# Designing a minibinder against a fish SH2 domain

How can a small protein grip a surface that mixes charged side chains, flat aromatic rings and the exposed edge of a β-strand? Charges need partners, rings need nonpolar cover, and the strand's backbone needs precisely placed hydrogen bonds. This site, on an SH2 domain-containing protein from ray-finned fish (Actinopteri), presents all of these to a 91-residue minibinder.

Every structure and effect described here is computed, not measured.

Target sequence: MAAALPVCYHGAMSRTECEDLLGKKNKDGAYLIRDSETIQGAMCLCVYKKRVVYTYRLLQTHNGQYTLTAGGVEETFFKNLEDLIRHYKRKNQGLAMHLRHSVKRKTVLPD

Starting binder: MSEEEEEEEEIRELLRRAIEDFERMFDELVERLRRRYGAENVKALPAIEFIVEKTKDGGYRLTITRYYVLGSKIRAFELEVPVLRKSSSSQ

The binder meets the target mainly through its first helix and fourth strand. Each candidate edits the template, meaning the best binder so far, and is compared with it. Residues belong to the binder unless marked as the target's.

## Glu7→Met

Glu7, early in the first helix, forms a salt bridge with target Arg51. What happens when uncharged methionine replaces it?

Result: Predicted affinity falls sharply, and no reliable bound structure emerges. Methionine cannot pair with arginine's charge, which may explain the loss.

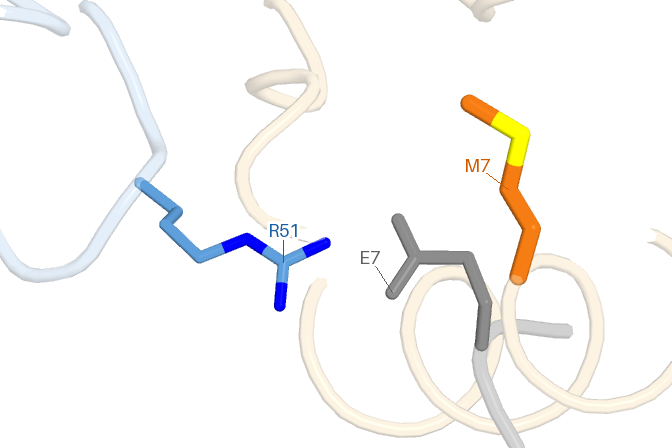
Glu7→Met beside target Arg51, laid onto the template's pose, with the old side chain gray, the new one orange and target residues blue. Dashes in these pictures mark polar contacts in a single prediction; the text goes by what most predictions agree on, which may be fewer bonds.

## Leu29→Tyr

Leu29, farther along that helix, only grazes target Gly72. How does tyrosine fare here?

Result: This candidate is expected to be a stronger binder and becomes the template. Tyr29 hydrogen-bonds to the backbone of target Val73 and rests against target Glu75, while Glu78 gains a backbone hydrogen bond with target Ala70. Tyrosine's reach and polar tip probably suit this loop's exposed backbone.

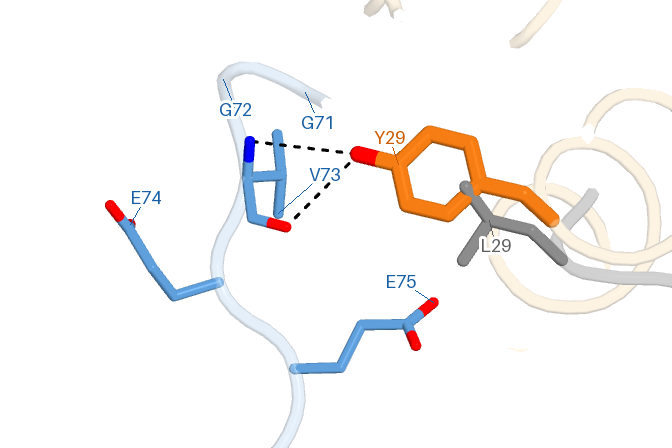
Leu29→Tyr beside the target loop from Gly71 to Glu75.

## Ile11→Phe and Arg32→Asn

In the first helix, Ile11 brushes target Arg51 and Arg32 forms a salt bridge with target Glu75. What follows from a ring at 11 and a short amide at 32?

Result: Predicted affinity drops steeply, and the binder's placement becomes uncertain. Crowding by phenylalanine or the missing charge could be responsible.

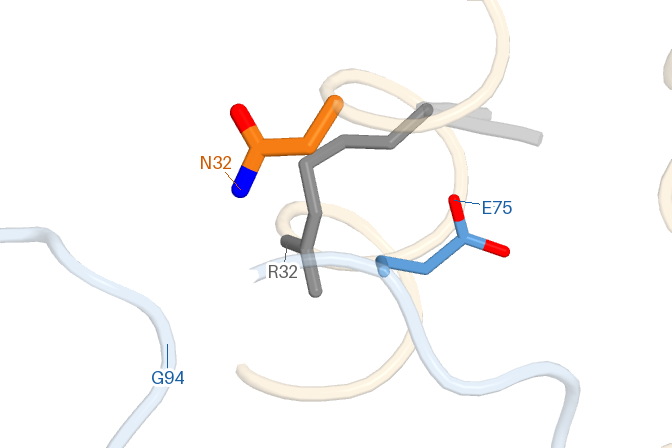
Arg32→Asn with target Glu75 and Gly94.

## Arg17→Met and Ser90→Asn

Helix residue Arg17 lies near the like-charged target Lys50, while Ser90, in the tail, has no lasting target contact. What do methionine and asparagine change?

Result: Predicted affinity rises, and both edits enter the template. Met17 lies against target Lys50 and Val52, and Asn90 stays clear of the target. Trading repulsion for nonpolar contact is a plausible reason, though neither edit is tested alone.

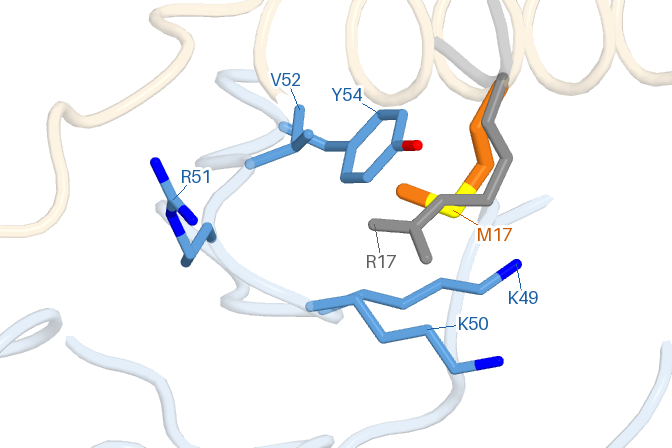
Arg17→Met with target Lys49, Lys50, Arg51, Val52 and Tyr54.

## Leu33→Ala and Leu84→Met

Helix residue Leu33 skims target Val73. Leu84, just past the fourth strand, nestles against target Glu19, Tyr48, Arg51 and Val53, and its backbone hydrogen-bonds to that arginine. How do alanine and methionine compare?

Result: A much weaker binder is expected, with no dependable docking position. Flexible methionine may fill leucine's niche poorly, or alanine may leave the helix less well supported.

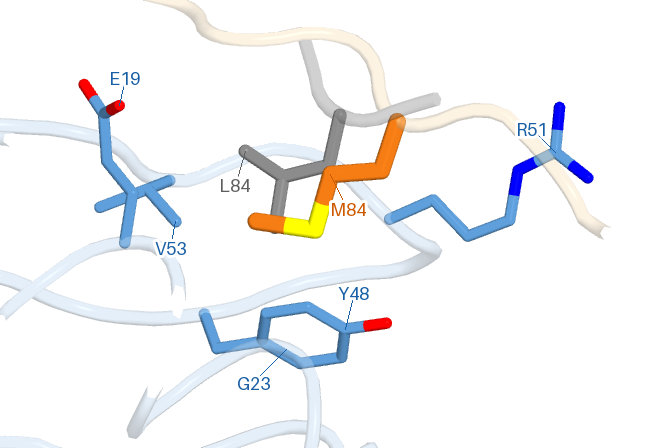
Leu84→Met among target Glu19, Gly23, Tyr48, Arg51 and Val53.

## Ala18→Val and Met25→Phe

On the first helix, Ala18 touches target Val52, and Met25 lies among target Tyr54, Tyr56 and the Gly94–Ala96 loop. What if both become bulkier?

Result: Predicted affinity falls a long way. Val18 still touches target Val52, but Phe25 keeps only target Tyr56 and Gly94. A rigid ring may follow this hollow less closely than methionine, though valine could also contribute.

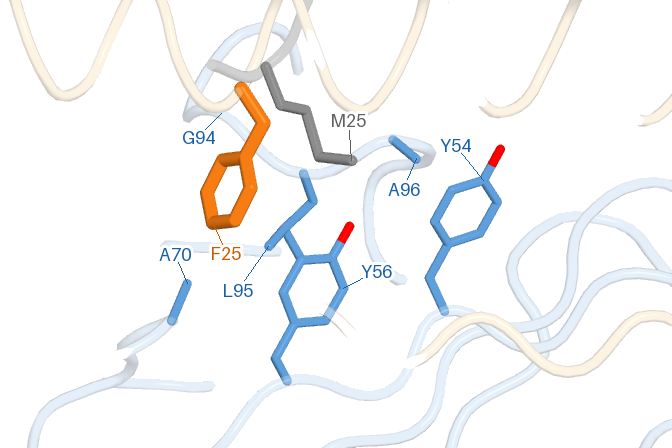
Met25→Phe with target Tyr54, Tyr56, Ala70, Gly94, Leu95 and Ala96.

## Glu80→Leu and Val83→Ala

In the fourth strand, Glu80 forms a salt bridge with target Arg15 and backbone hydrogen bonds with target Thr55, but sits near the like-charged target Glu19. Val83 lightly touches target Arg51 and Val52. How do leucine and alanine perform?

Result: The candidate is expected to bind far more weakly and has no trustworthy pose. Leucine gives up the charge pair, and alanine favors strands less than valine, so either could matter.

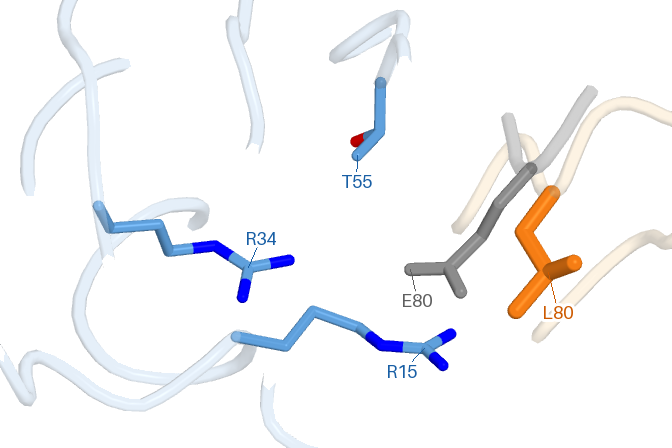
Glu80→Leu with target Arg15, Arg34 and Thr55.

## Glu78→Leu and Val81→Leu

In the same strand, Glu78 pairs through its backbone with target Ala70, and Val81 leans on target Tyr54. What does leucine do at both positions?

Result: There is a large fall in predicted affinity. Leu81 still meets target Tyr54, but Leu78 loses the backbone bond and merely grazes target Gly71. The target contacts of Glu7 and Met17 also disappear, suggesting that the binder shifts.

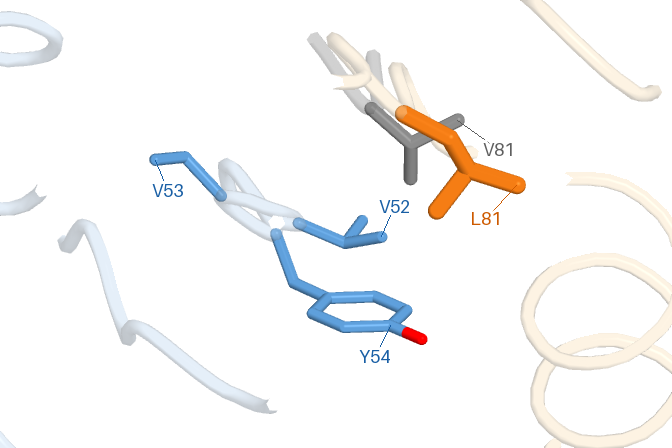
Val81→Leu beside target Val52, Val53 and Tyr54.

## Arg61→Met and Leu79→Phe

Arg61, in the third strand, forms a salt bridge with target Glu19 while lying against the like-charged target Arg15. Leu79, in the fourth, contacts target Tyr54 and Tyr56. What comes of methionine and phenylalanine?

Result: Predicted affinity declines steeply. Met61 touches target Arg15 but loses the bridge. Phe79 additionally reaches target Thr55 and Ala70, yet Glu80 loses its backbone pairing with that threonine. The ring may push the strands apart, so more contact need not mean a better fit.

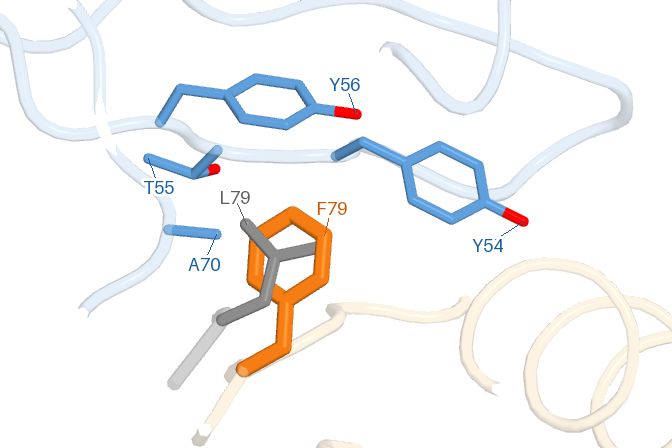
Leu79→Phe with target Tyr54, Thr55, Tyr56 and Ala70.

## Glu7→Ser and Glu80→Pro

Glu7 in the helix and Glu80 in the strand form salt bridges with target Arg51 and Arg15, respectively. What is the effect of serine and proline?

Result: This is expected to be a far weaker binder. Ser7 has no steady partner, and Pro80 keeps only a backbone bond to target Thr55. Both bridges vanish, which fits the earlier losses at these positions, although proline may also strain the strand.

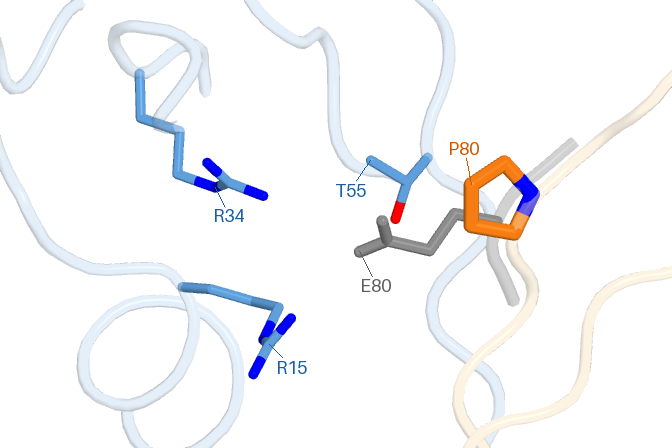
Glu80→Pro with target Arg15, Arg34 and Thr55.

## Arg32→Gln and Leu70→Glu

Helix residue Arg32 pairs with target Glu75, and Leu70, in the third strand, brushes target Val73. How do glutamine and glutamate compare?

Result: Predicted affinity falls. Neither new residue holds a target contact, and Tyr29 slips off target Glu75. Removing a positive charge and adding a negative one probably suits this acidic loop poorly.

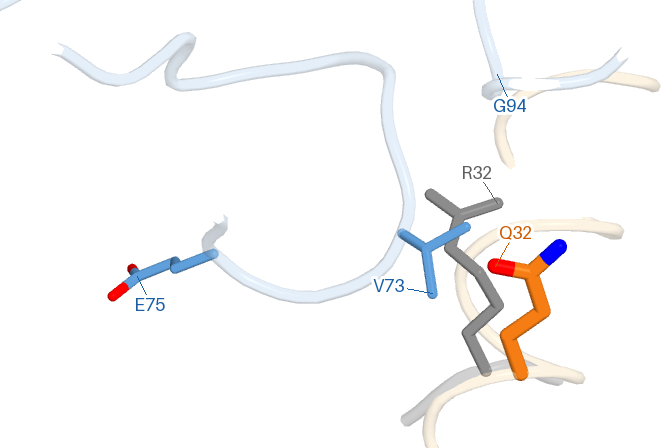
Arg32→Gln with target Val73, Glu75 and Gly94.

## Leu84→His

Leu84 occupies the niche lined by target Glu19, Tyr48, Arg51 and Val53. What happens with histidine there?

Result: Predicted affinity plunges, and the complex cannot be modelled with confidence. This edit stands alone, so position 84 itself is sensitive. Together with the methionine candidate, it suggests a preference for leucine's branched, nonpolar shape.

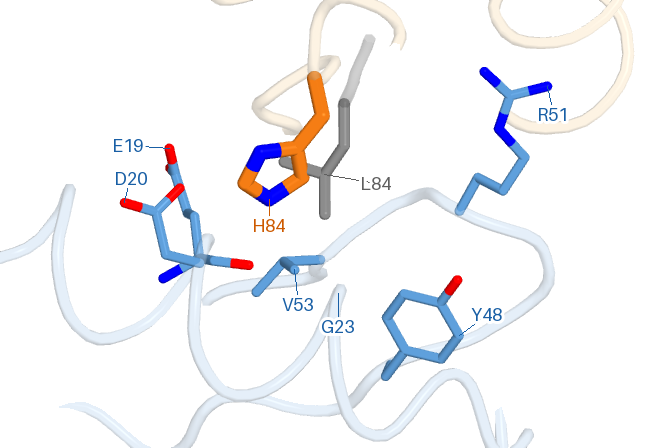
Leu84→His among target Glu19, Asp20, Gly23, Tyr48, Arg51 and Val53.

## Arg61→Gln

From the third strand, Arg61 faces both target Glu19 and target Arg15. What does neutral glutamine do?

Result: Predicted affinity is essentially unchanged, and the template keeps arginine. Gln61 has only faint contact with either residue. The lost attraction and lost repulsion may roughly cancel.

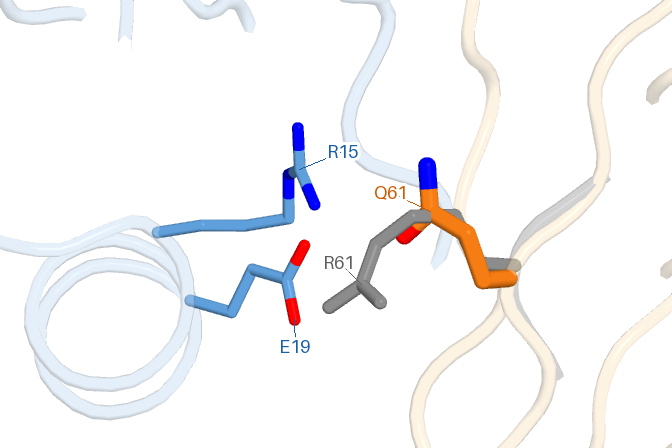
Arg61→Gln with target Arg15 and Glu19.

## Ala18→Leu and Val83→Tyr

Helix residue Ala18 sits against target Val52, while strand residue Val83 skims target Arg51 and Val52. How do larger side chains fare?

Result: A much weaker binder is expected, with no convincing bound arrangement. Both candidates that enlarge Ala18 do badly, hinting at limited room, but each carries another edit.

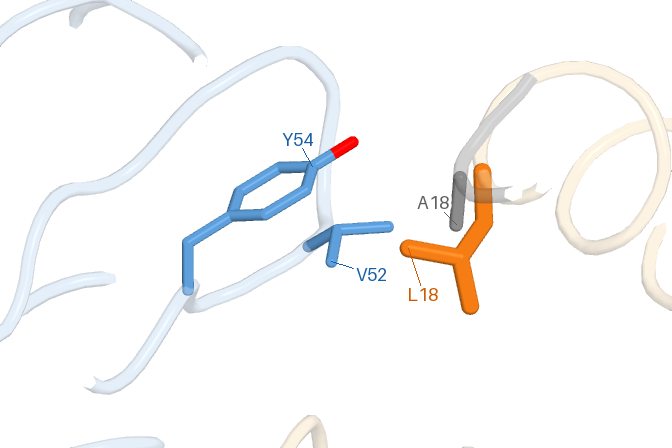
Ala18→Leu beside target Val52 and Tyr54.

## Leu33→Arg and Leu79→Val

Leu33 grazes target Val73 from the helix, and Leu79 meets target Tyr54 and Tyr56 from the strand. What do arginine and valine bring?

Result: Predicted affinity falls heavily. Arg33 hydrogen-bonds to the backbone of target Val73 and forms a salt bridge with target Glu75, but Tyr29 loses contact with that glutamate. Val79 reaches only target Tyr56. Arginine may displace useful packing, or valine may be too short.

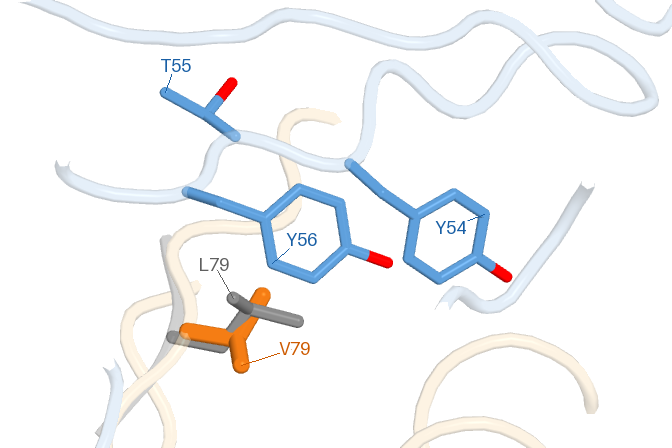
Leu79→Val with target Tyr54, Thr55 and Tyr56.

## Arg61→Asp and Leu79→Phe

Arg61 lies between target Arg15 and Glu19, and Leu79 rests on target Tyr54 and Tyr56. What if a charge reversal accompanies phenylalanine?

Result: The candidate is expected to be much weaker. Asp61 forms a salt bridge with target Arg15 as Glu80 loses its own, and Phe79 touches target Tyr56 and Ala70. Every replacement of Leu79 accompanies a large loss, so leucine's size may matter, though no candidate isolates it.

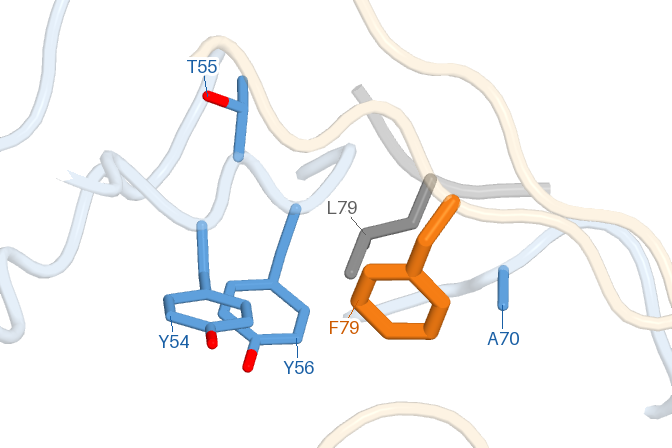
Leu79→Phe near target Tyr54, Thr55, Tyr56 and Ala70.

## Lys86→Met

Lys86, in the tail, makes glancing contact with target Arg51. What does methionine change?

Result: Predicted affinity holds about level, so the template stays. Met86 settles against target Arg51 and Glu78 gains a salt bridge with target Arg57, but Glu10 loses its bridge to target Arg51. These changes may offset each other.

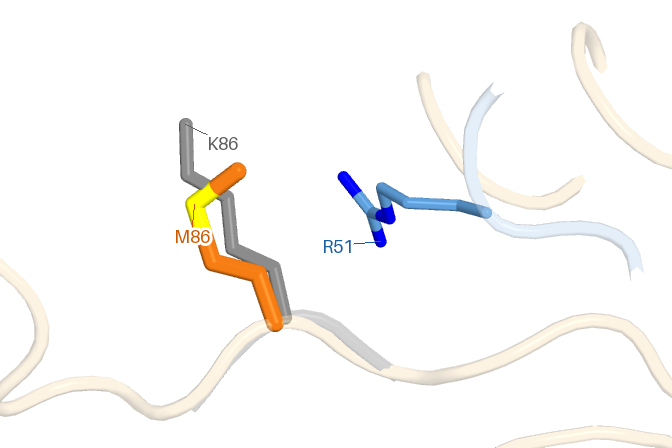
Lys86→Met beside target Arg51.

## Arg12→Glu and Pro82→Lys

Helix residue Arg12 has no regular target partner. Pro82, in the fourth strand, touches target Glu19 and Val53 and shares a backbone hydrogen bond with that valine. What follows from glutamate and lysine?

Result: Predicted affinity rises, and both edits join the template. Lys82 keeps the backbone bond and adds a salt bridge with target Glu19, although Ala18 and Leu84 lose some packing. The new charge pair is a likely contributor, but Glu12, which makes no steady target contact, could help indirectly.

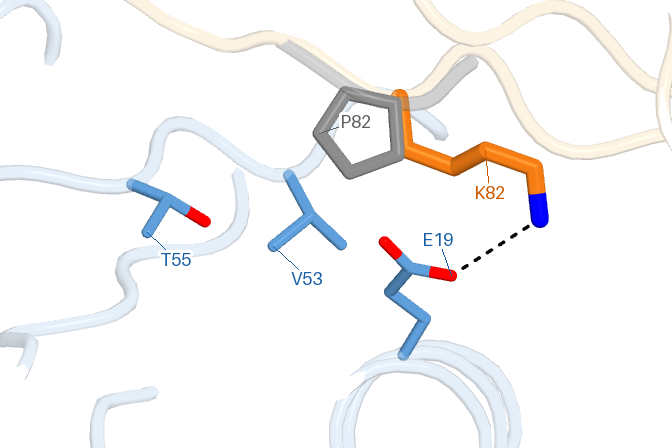
Pro82→Lys with target Glu19, Val53 and Thr55.

## Arg32→Lys

Arg32 forms a salt bridge from the helix to target Glu75. How does lysine compare?

Result: Predicted affinity scarcely moves, and the template keeps arginine. Lys32 lies against target Glu75 without a clear bridge. Given the losses in candidates with asparagine or glutamine here, a nearby positive charge may be enough.

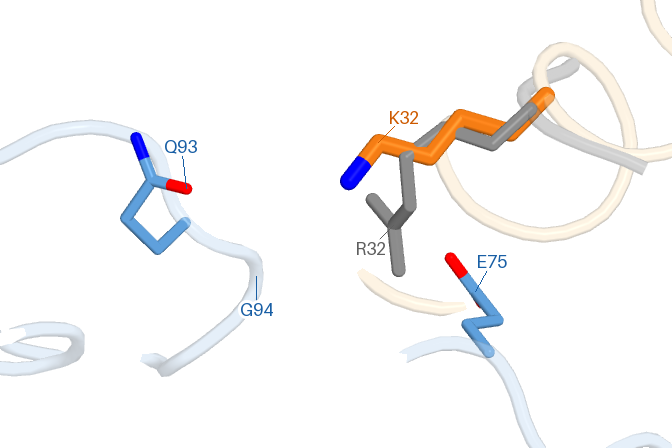
Arg32→Lys with target Glu75, Gln93 and Gly94.

## What this target wants from a binder

The best design carries Arg12→Glu, Arg17→Met, Leu29→Tyr, Pro82→Lys and Ser90→Asn. It is expected to bind far more strongly than the starting binder, and its interface is modelled with confidence.

Final binder: MSEEEEEEEEIEELLRMAIEDFERMFDEYVERLRRRYGAENVKALPAIEFIVEKTKDGGYRLTITRYYVLGSKIRAFELEVKVLRKSSSNQ

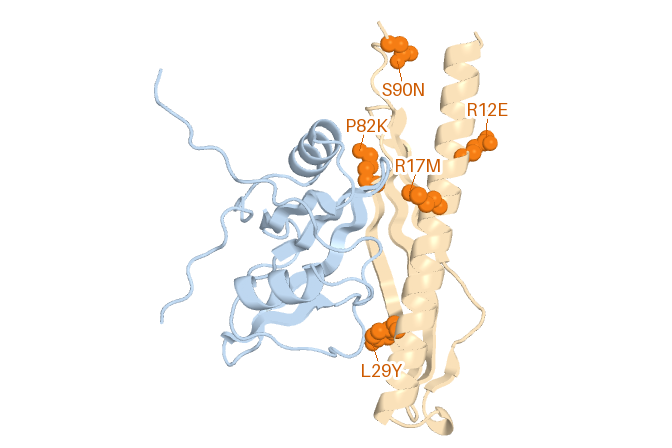
The whole final complex, with the target pale blue, the binder pale orange and side chains that differ from the start as orange spheres.

The predictions favor an extended binder segment whose backbone pairs with the target: position 78 with target Ala70, 80 with target Thr55, 82 with target Val53 and 84 with target Arg51. Around it they favor well-fitted nonpolar side chains, with leucine at 79 and 84, methionine at 17 and 25, and small alanine at 18. Tyrosine at 29 reaches the backbone of the target's Val73 loop.

They also favor complementary charges: glutamate at 7 for target Arg51, glutamate at 80 for target Arg15, lysine at 82 for target Glu19, and arginine or lysine at 32 near target Glu75. Asp21, never edited, pairs with target Lys49 and Tyr54. Position 61 tolerates glutamine, and 86 tolerates methionine.

The predictions argue against removing the acids at 7 and 80, placing histidine at 84, resizing 79 or adding bulk at 18 and 25. Single edits support the cautions at 7 and 84 and the gain at 29, while the other preferences rest on paired edits and are less certain.